# Shaping a minibinder against a DUF86 domain-containing protein

The target was a DUF86 domain-containing protein, or possibly one domain of it: MKRKSEHYVEDVLTSIVKIKSFVKGISIEEFLLDEKTQYAVVRAFEIIGEATKKISDDVKIKHPEIPWRDITGMRDILAHEYIDVDLRTIWETIQNDLPYIEKIFNELLKETNKSDTIF

The starting design was a 91-residue minibinder: DEEARRELRRRAPRHRDELEELAREFRELLRERERRGVNHFSSYRFFFFRGIDAIGDPEFFRLAARLANRMESIDEIAALLEELVRAARAR

The site comprised a target loop from P64 to P67, a helical stretch from R69 to I77, and a region from D86 to K103 that was mostly helical. Every structure and binding outcome here came from computation rather than experiment. Each mutant was compared with its parent, the best design up to that point. The starting design had no reliable docked position.

## Helix 2 of the binder

The first mutant carried R50A in helix 2, where the arginine had no contacts that could yet be assigned. With this mutation, the binder was predicted to bind the target less well. The mutant also lacked a dependable pose, so no contact explained the decline, and R50 was kept.

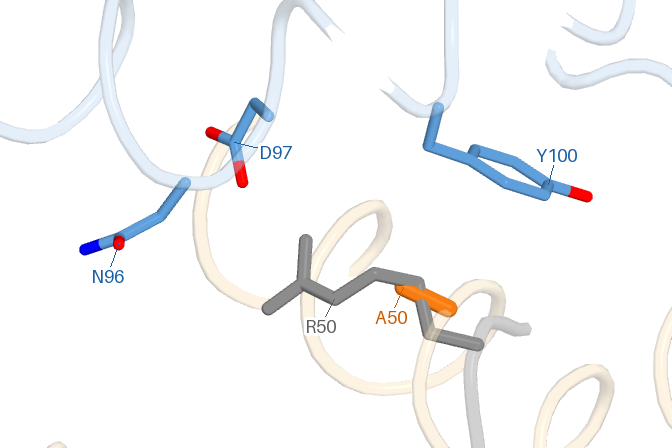
R50A is shown near the target's N96, D97 and Y100, with the old side chain gray, the new one orange and target residues blue. The close-ups each come from a single predicted structure, whose polar contacts are dashed; some don't hold up in repeat predictions, and the text doesn't count them.

F46L changed another helix 2 residue whose partners were unknown. Predicted binding went up, and this mutant became the parent. The binder now had a defined pose, with L46 lying against the target's P67, D70 and D97. Leucine probably kept nonpolar contact while fitting more easily than a rigid ring.

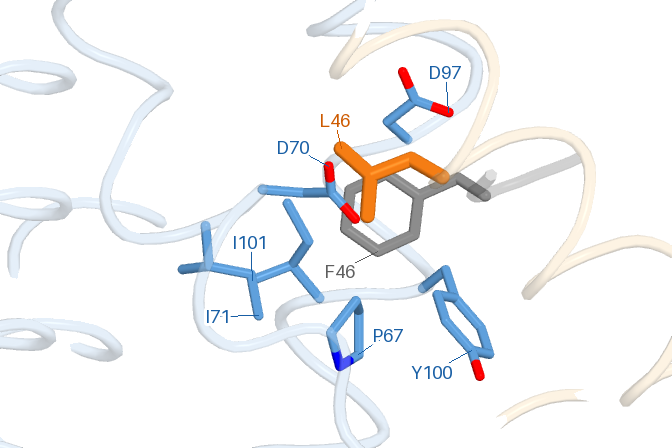
F46L is shown with the target's P67, D70, I71, D97, Y100 and I101.

Next came F49M/R50F. In the parent, F49 rested on the target's P67, while R50 lay along the target's N96 and Y100, hydrogen-bonded to the N96 backbone and formed a salt bridge with D97. The model's reading was a probable large loss of affinity. No reliable pose remained. Phenylalanine could not supply arginine's polar bonds, a plausible cause, although F49M may have contributed.

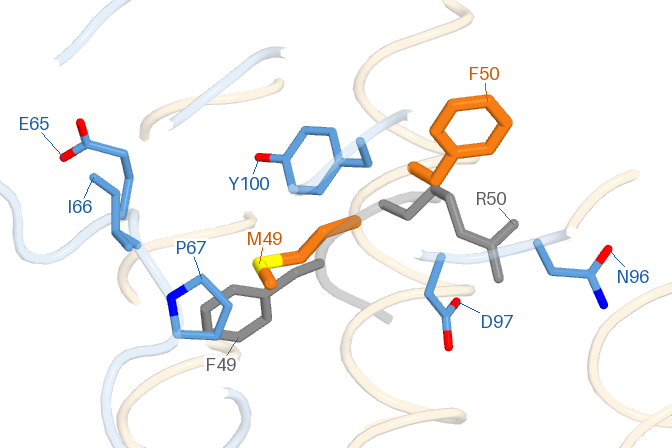
R50F and F49M are shown with the target's E65, I66, P67, N96, D97 and Y100.

## Around the target's R69 and D70

In H40S/R45W/F61L, the binder's loop residue H40 had no steady partner, and F61 in helix 3 touched the target's E65. R45 packed against and salt-bridged the target's D70, but sat near the like charge of R69. This mutant's predicted engagement with the target faded sharply, and its placement became uncertain. Losing the salt bridge may have mattered, but the mutations could not be judged separately.

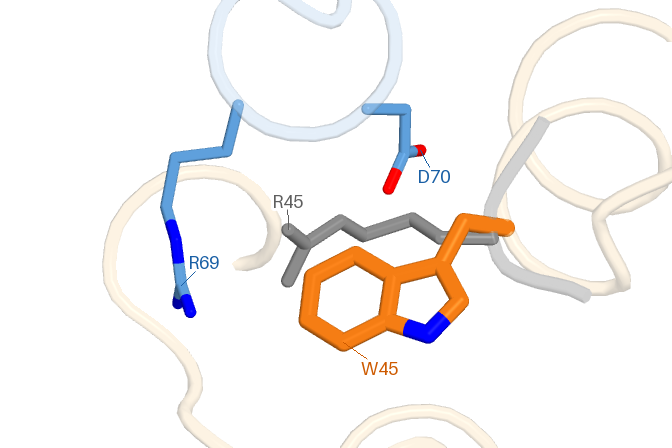
R45W is shown beside the target's R69 and D70.

R36L/R45E/M71R altered the same arginine, along with R36 in helix 1, which paired with the target's E92, and the binder's loop residue M71, whose backbone hydrogen-bonded to the target's R69. According to the model, the combination greatly diminished binding, leaving no trustworthy pose. It removed the arginines' salt bridges and put an acid near the target's D70, either of which could have hurt.

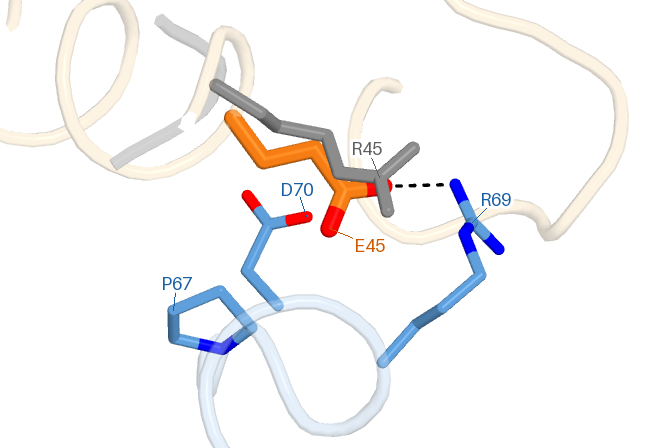
R45E is shown with the target's P67, R69 and D70.

H40N/R45F/N69H revisited binder positions 40 and 45 and also changed N69 in helix 3. That asparagine hydrogen-bonded to the backbone of the target's P64 and I66, and through its own backbone to the target's R69. Predicted affinity stood far below the parent's, and the docking was unresolved. Histidine may have been unable to copy the amide's bonding geometry, though it was not tested alone.

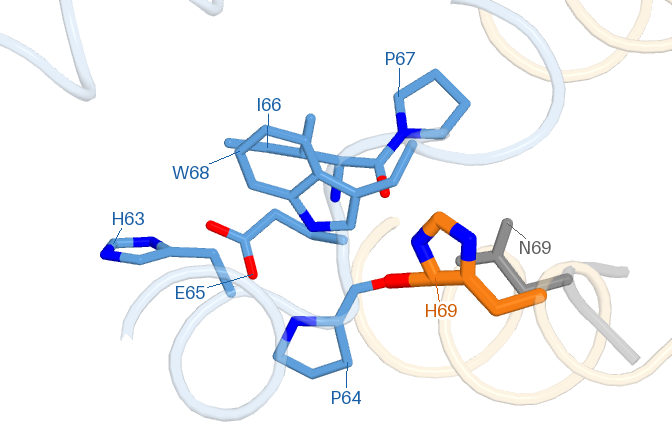
N69H is shown beside the target segment from H63 to W68.

R45F was then made by itself, replacing the arginine between the target's R69 and D70. With only this change, the binder was expected to bind much more weakly, and no convincing pose emerged. In this parent, the salt bridge to D70 apparently outweighed any repulsion from R69. The result also showed that N69H was not needed to explain the preceding loss.

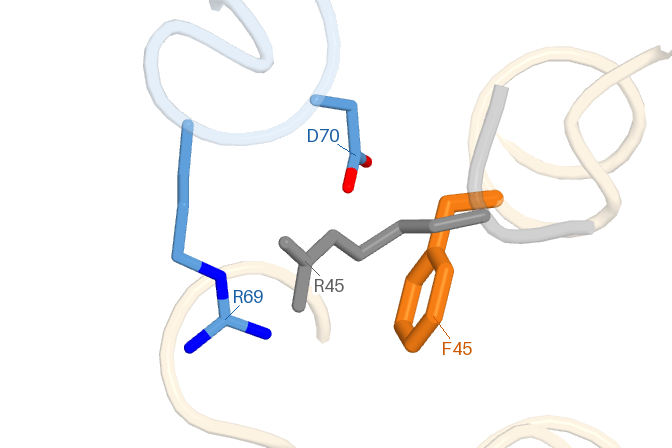
R45F is shown beside the target's R69 and D70.

## The surface around the target's P67

L46R replaced the leucine that lay against the target's P67, D70 and D97. Computed binding went down steeply, and the binder lost its defined position. Although the nearby aspartates might have seemed to invite arginine, a long, charged side chain probably fitted poorly where leucine had packed.

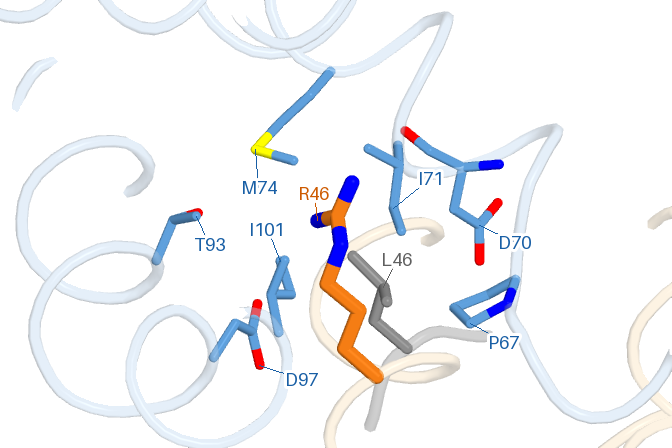
L46R is shown with the target's P67, D70, I71, M74, T93, D97 and I101.

F49R/A65E introduced charges at two binder positions: F49, which covered the target's P67, and A65 in helix 3, which touched the target's E65. The prediction was a heavy loss of affinity, with no settled pose. The new glutamate may have repelled the target's E65, and arginine may have covered the proline less well than a ring did.

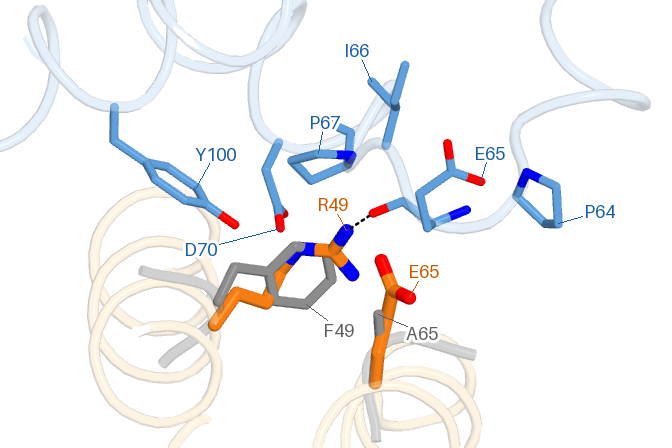
F49R and A65E are shown with the target's P64 to P67, D70 and Y100.

R45F/F49H/F61T changed the binder residues that contacted the target's D70, P67 and E65, respectively. Predicted engagement intensified greatly, and this mutant became the parent. F45 lay against the target's R69 and D70, H49 touched P67 and Y100, and T61 had no steady partner. The binder's L46 reached the target's M74, while a hydrogen bond from binder D53 to target Y100 and a salt bridge from binder E72 to target R69 disappeared.

An aromatic ring can pack favorably along an arginine, which may have suited F45. Yet R45F alone had been strongly unfavorable, so the gain evidently depended on one or both accompanying mutations.

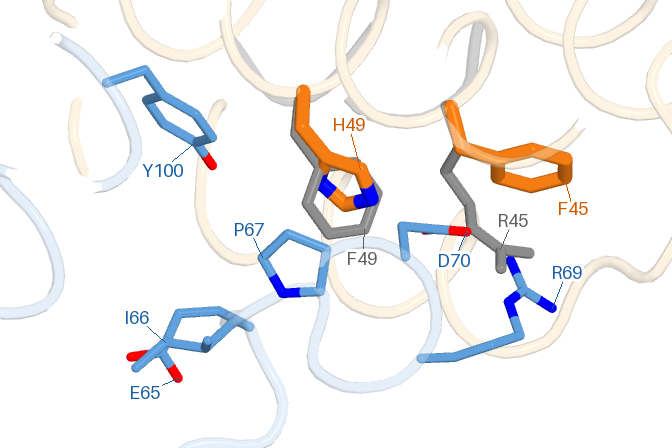
F49H and R45F are shown with the target's E65, I66, P67, R69, D70 and Y100.

## The flanking charges and position 46

R33L/D53V altered opposite flanks of the interface. In the new parent, R33 in helix 1 salt-bridged the target's E92, while D53 in helix 2 touched the target's Y100 and paired with K103. The model indicated greatly diminished binding and could not place the mutant reliably. Nonpolar side chains could sustain neither charge pair, which probably explained the loss without revealing which mattered more.

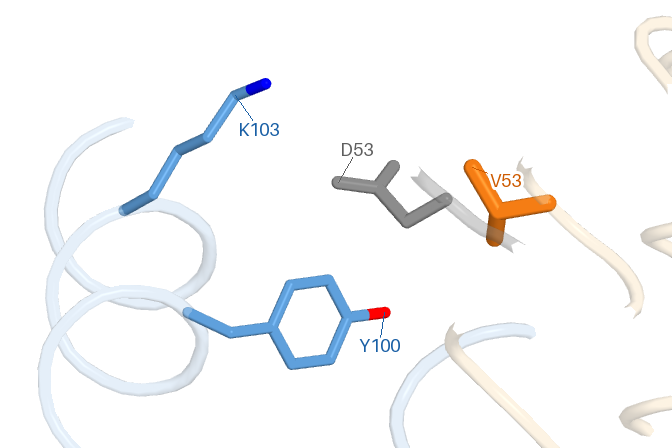
D53V is shown beside the target's Y100 and K103.

In R36H/L46M/A68Y, the binder's R36 had been salt-bridging the target's D86 and E92 and hydrogen-bonding to T89. L46 had packed against the target's D70, M74 and D97, and A68 in helix 3 had only grazed the target's R69. Modelled affinity fell far below the parent's, and the pose became uncertain. The shorter, mostly neutral histidine was unlikely to maintain arginine's network, but methionine or the bulky tyrosine could also have been responsible.

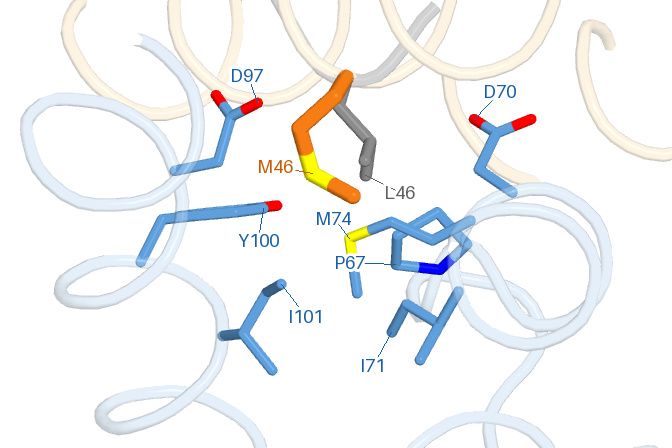
L46M is shown with the target's P67, D70, I71, M74, D97, Y100 and I101.

L46F restored the starting residue at the position facing the target's D70, M74 and D97. With this reversal, the binder was predicted to bind far less well. F46 kept those partners and added the target's P67, I71, Y100 and I101. Elsewhere, however, the binder's R33 lost its salt bridge to E92, H40 left I77, and S42 left D70. The larger ring probably shifted the binder, gaining local contact at the expense of the overall fit.

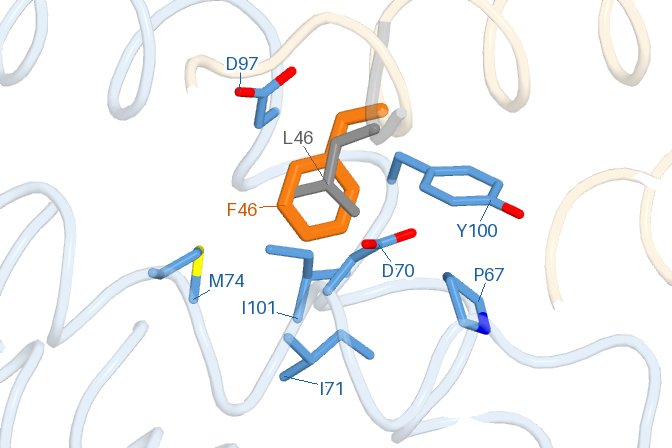
L46F is shown with the target's P67, D70, I71, M74, D97, Y100 and I101.

L46Y replaced the same leucine, still packed on the target's D70, M74 and D97. Predicted binding dropped sharply, this time without a credible pose. Tyrosine added a hydroxyl to phenylalanine's bulk, and its result supported the inference that this spot preferred a compact aliphatic side chain.

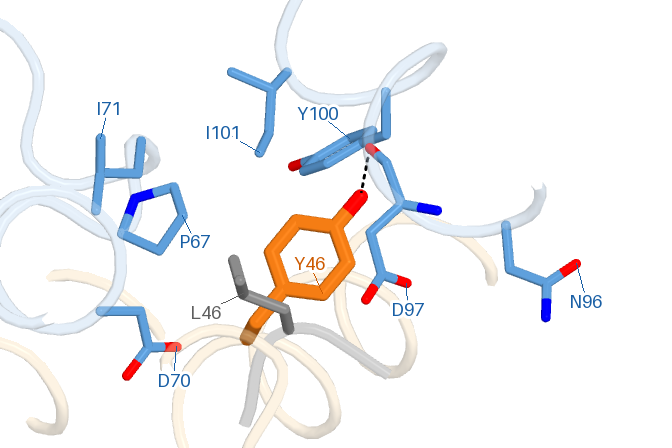
L46Y is shown with the target's P67, D70, I71, N96, D97, Y100 and I101.

## The target loop at E65

F60L/A65G changed helix 3, where F60 made no lasting target contact and A65 rested on the target's E65. The model's reading was a probable gain in affinity, and this mutant became the parent. L60 likewise had no steady partner, and G65 only brushed the target's P64 and E65, but the binder's H49 gained a hydrogen bond to the E65 backbone. Removing alanine's methyl group may have let the loop settle closer, although an indirect effect of F60L was also possible.

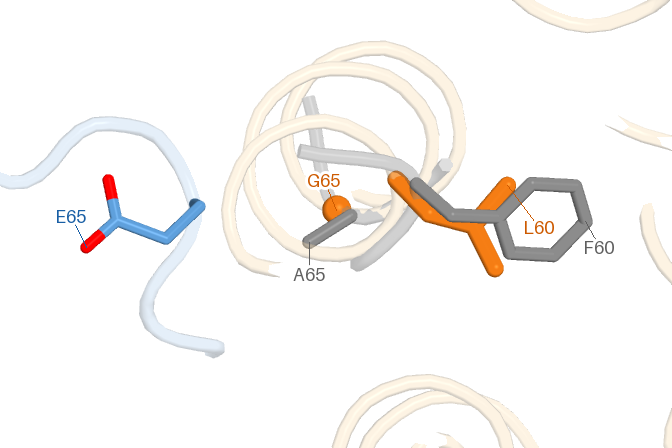
A65G and F60L are shown with the target's E65.

H49F replaced the histidine that made this backbone hydrogen bond and packed against the target's P67 and Y100. The mutant's predicted engagement faded greatly, so H49 was kept. F49 touched the target's E65, P67 and Y100 but could not form the hydrogen bond. The binder's T61 and R62 gained contact with E65 and P64, respectively, while F45 lost contact with the target's R69. Histidine thus appeared to supply both a polar bond and a fit that supported F45, which may explain why R45F had fared so differently beside F49 and H49.

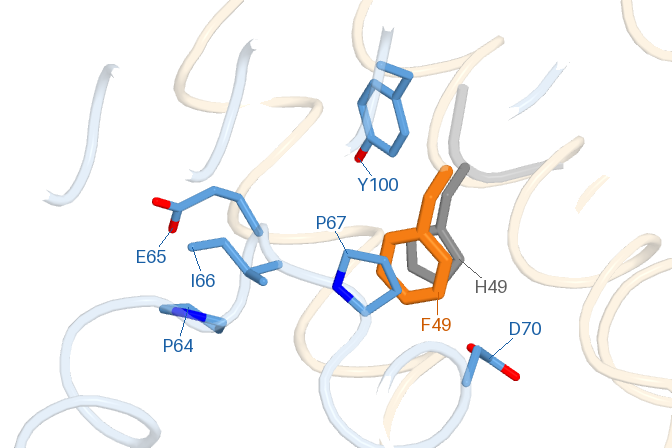
H49F is shown with the target's P64 to P67, D70 and Y100.

## What the target wants from a binder

The best design carried R45F/F46L/F49H/F60L/F61T/A65G. It had a confidently modelled interface and was predicted to bind far better than the starting design.

Its sequence was: DEEARRELRRRAPRHRDELEELAREFRELLRERERRGVNHFSSYFLFFHRGIDAIGDPELTRLAGRLANRMESIDEIAALLEELVRAARAR

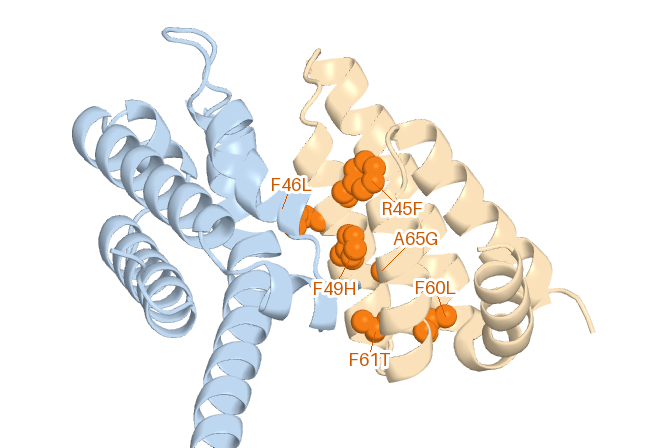
The final complex is shown with the target pale blue, the binder pale orange and side chains that differ from the start as orange spheres.

The predictions favored an interface centered on binder helix 2. Position 46 called for leucine against the target's P67, D70, M74 and D97, and position 49 for histidine, packed on P67 and Y100 and bonded to the E65 backbone. Phenylalanine at binder position 45 suited the target's R69 and D70, but was favored only in designs that also had H49 and T61.

Around this center, the predictions favored complementary charges: binder R33 and R36 facing the target's E92, R36 also reaching D86, R50 paired with D97, and D53 with K103. Along the target's P64 to I66 loop, the best design used asparagine at binder position 69 for backbone hydrogen bonds and glycine at position 65. Most of these peripheral preferences rested on combined mutations and were less certain.

The changes to avoid, by these predictions, were aromatic or arginine side chains at binder position 46, a return to phenylalanine at 49, and removal of the flanking charges. Extra local contact was not favored when it came with losses elsewhere in the interface.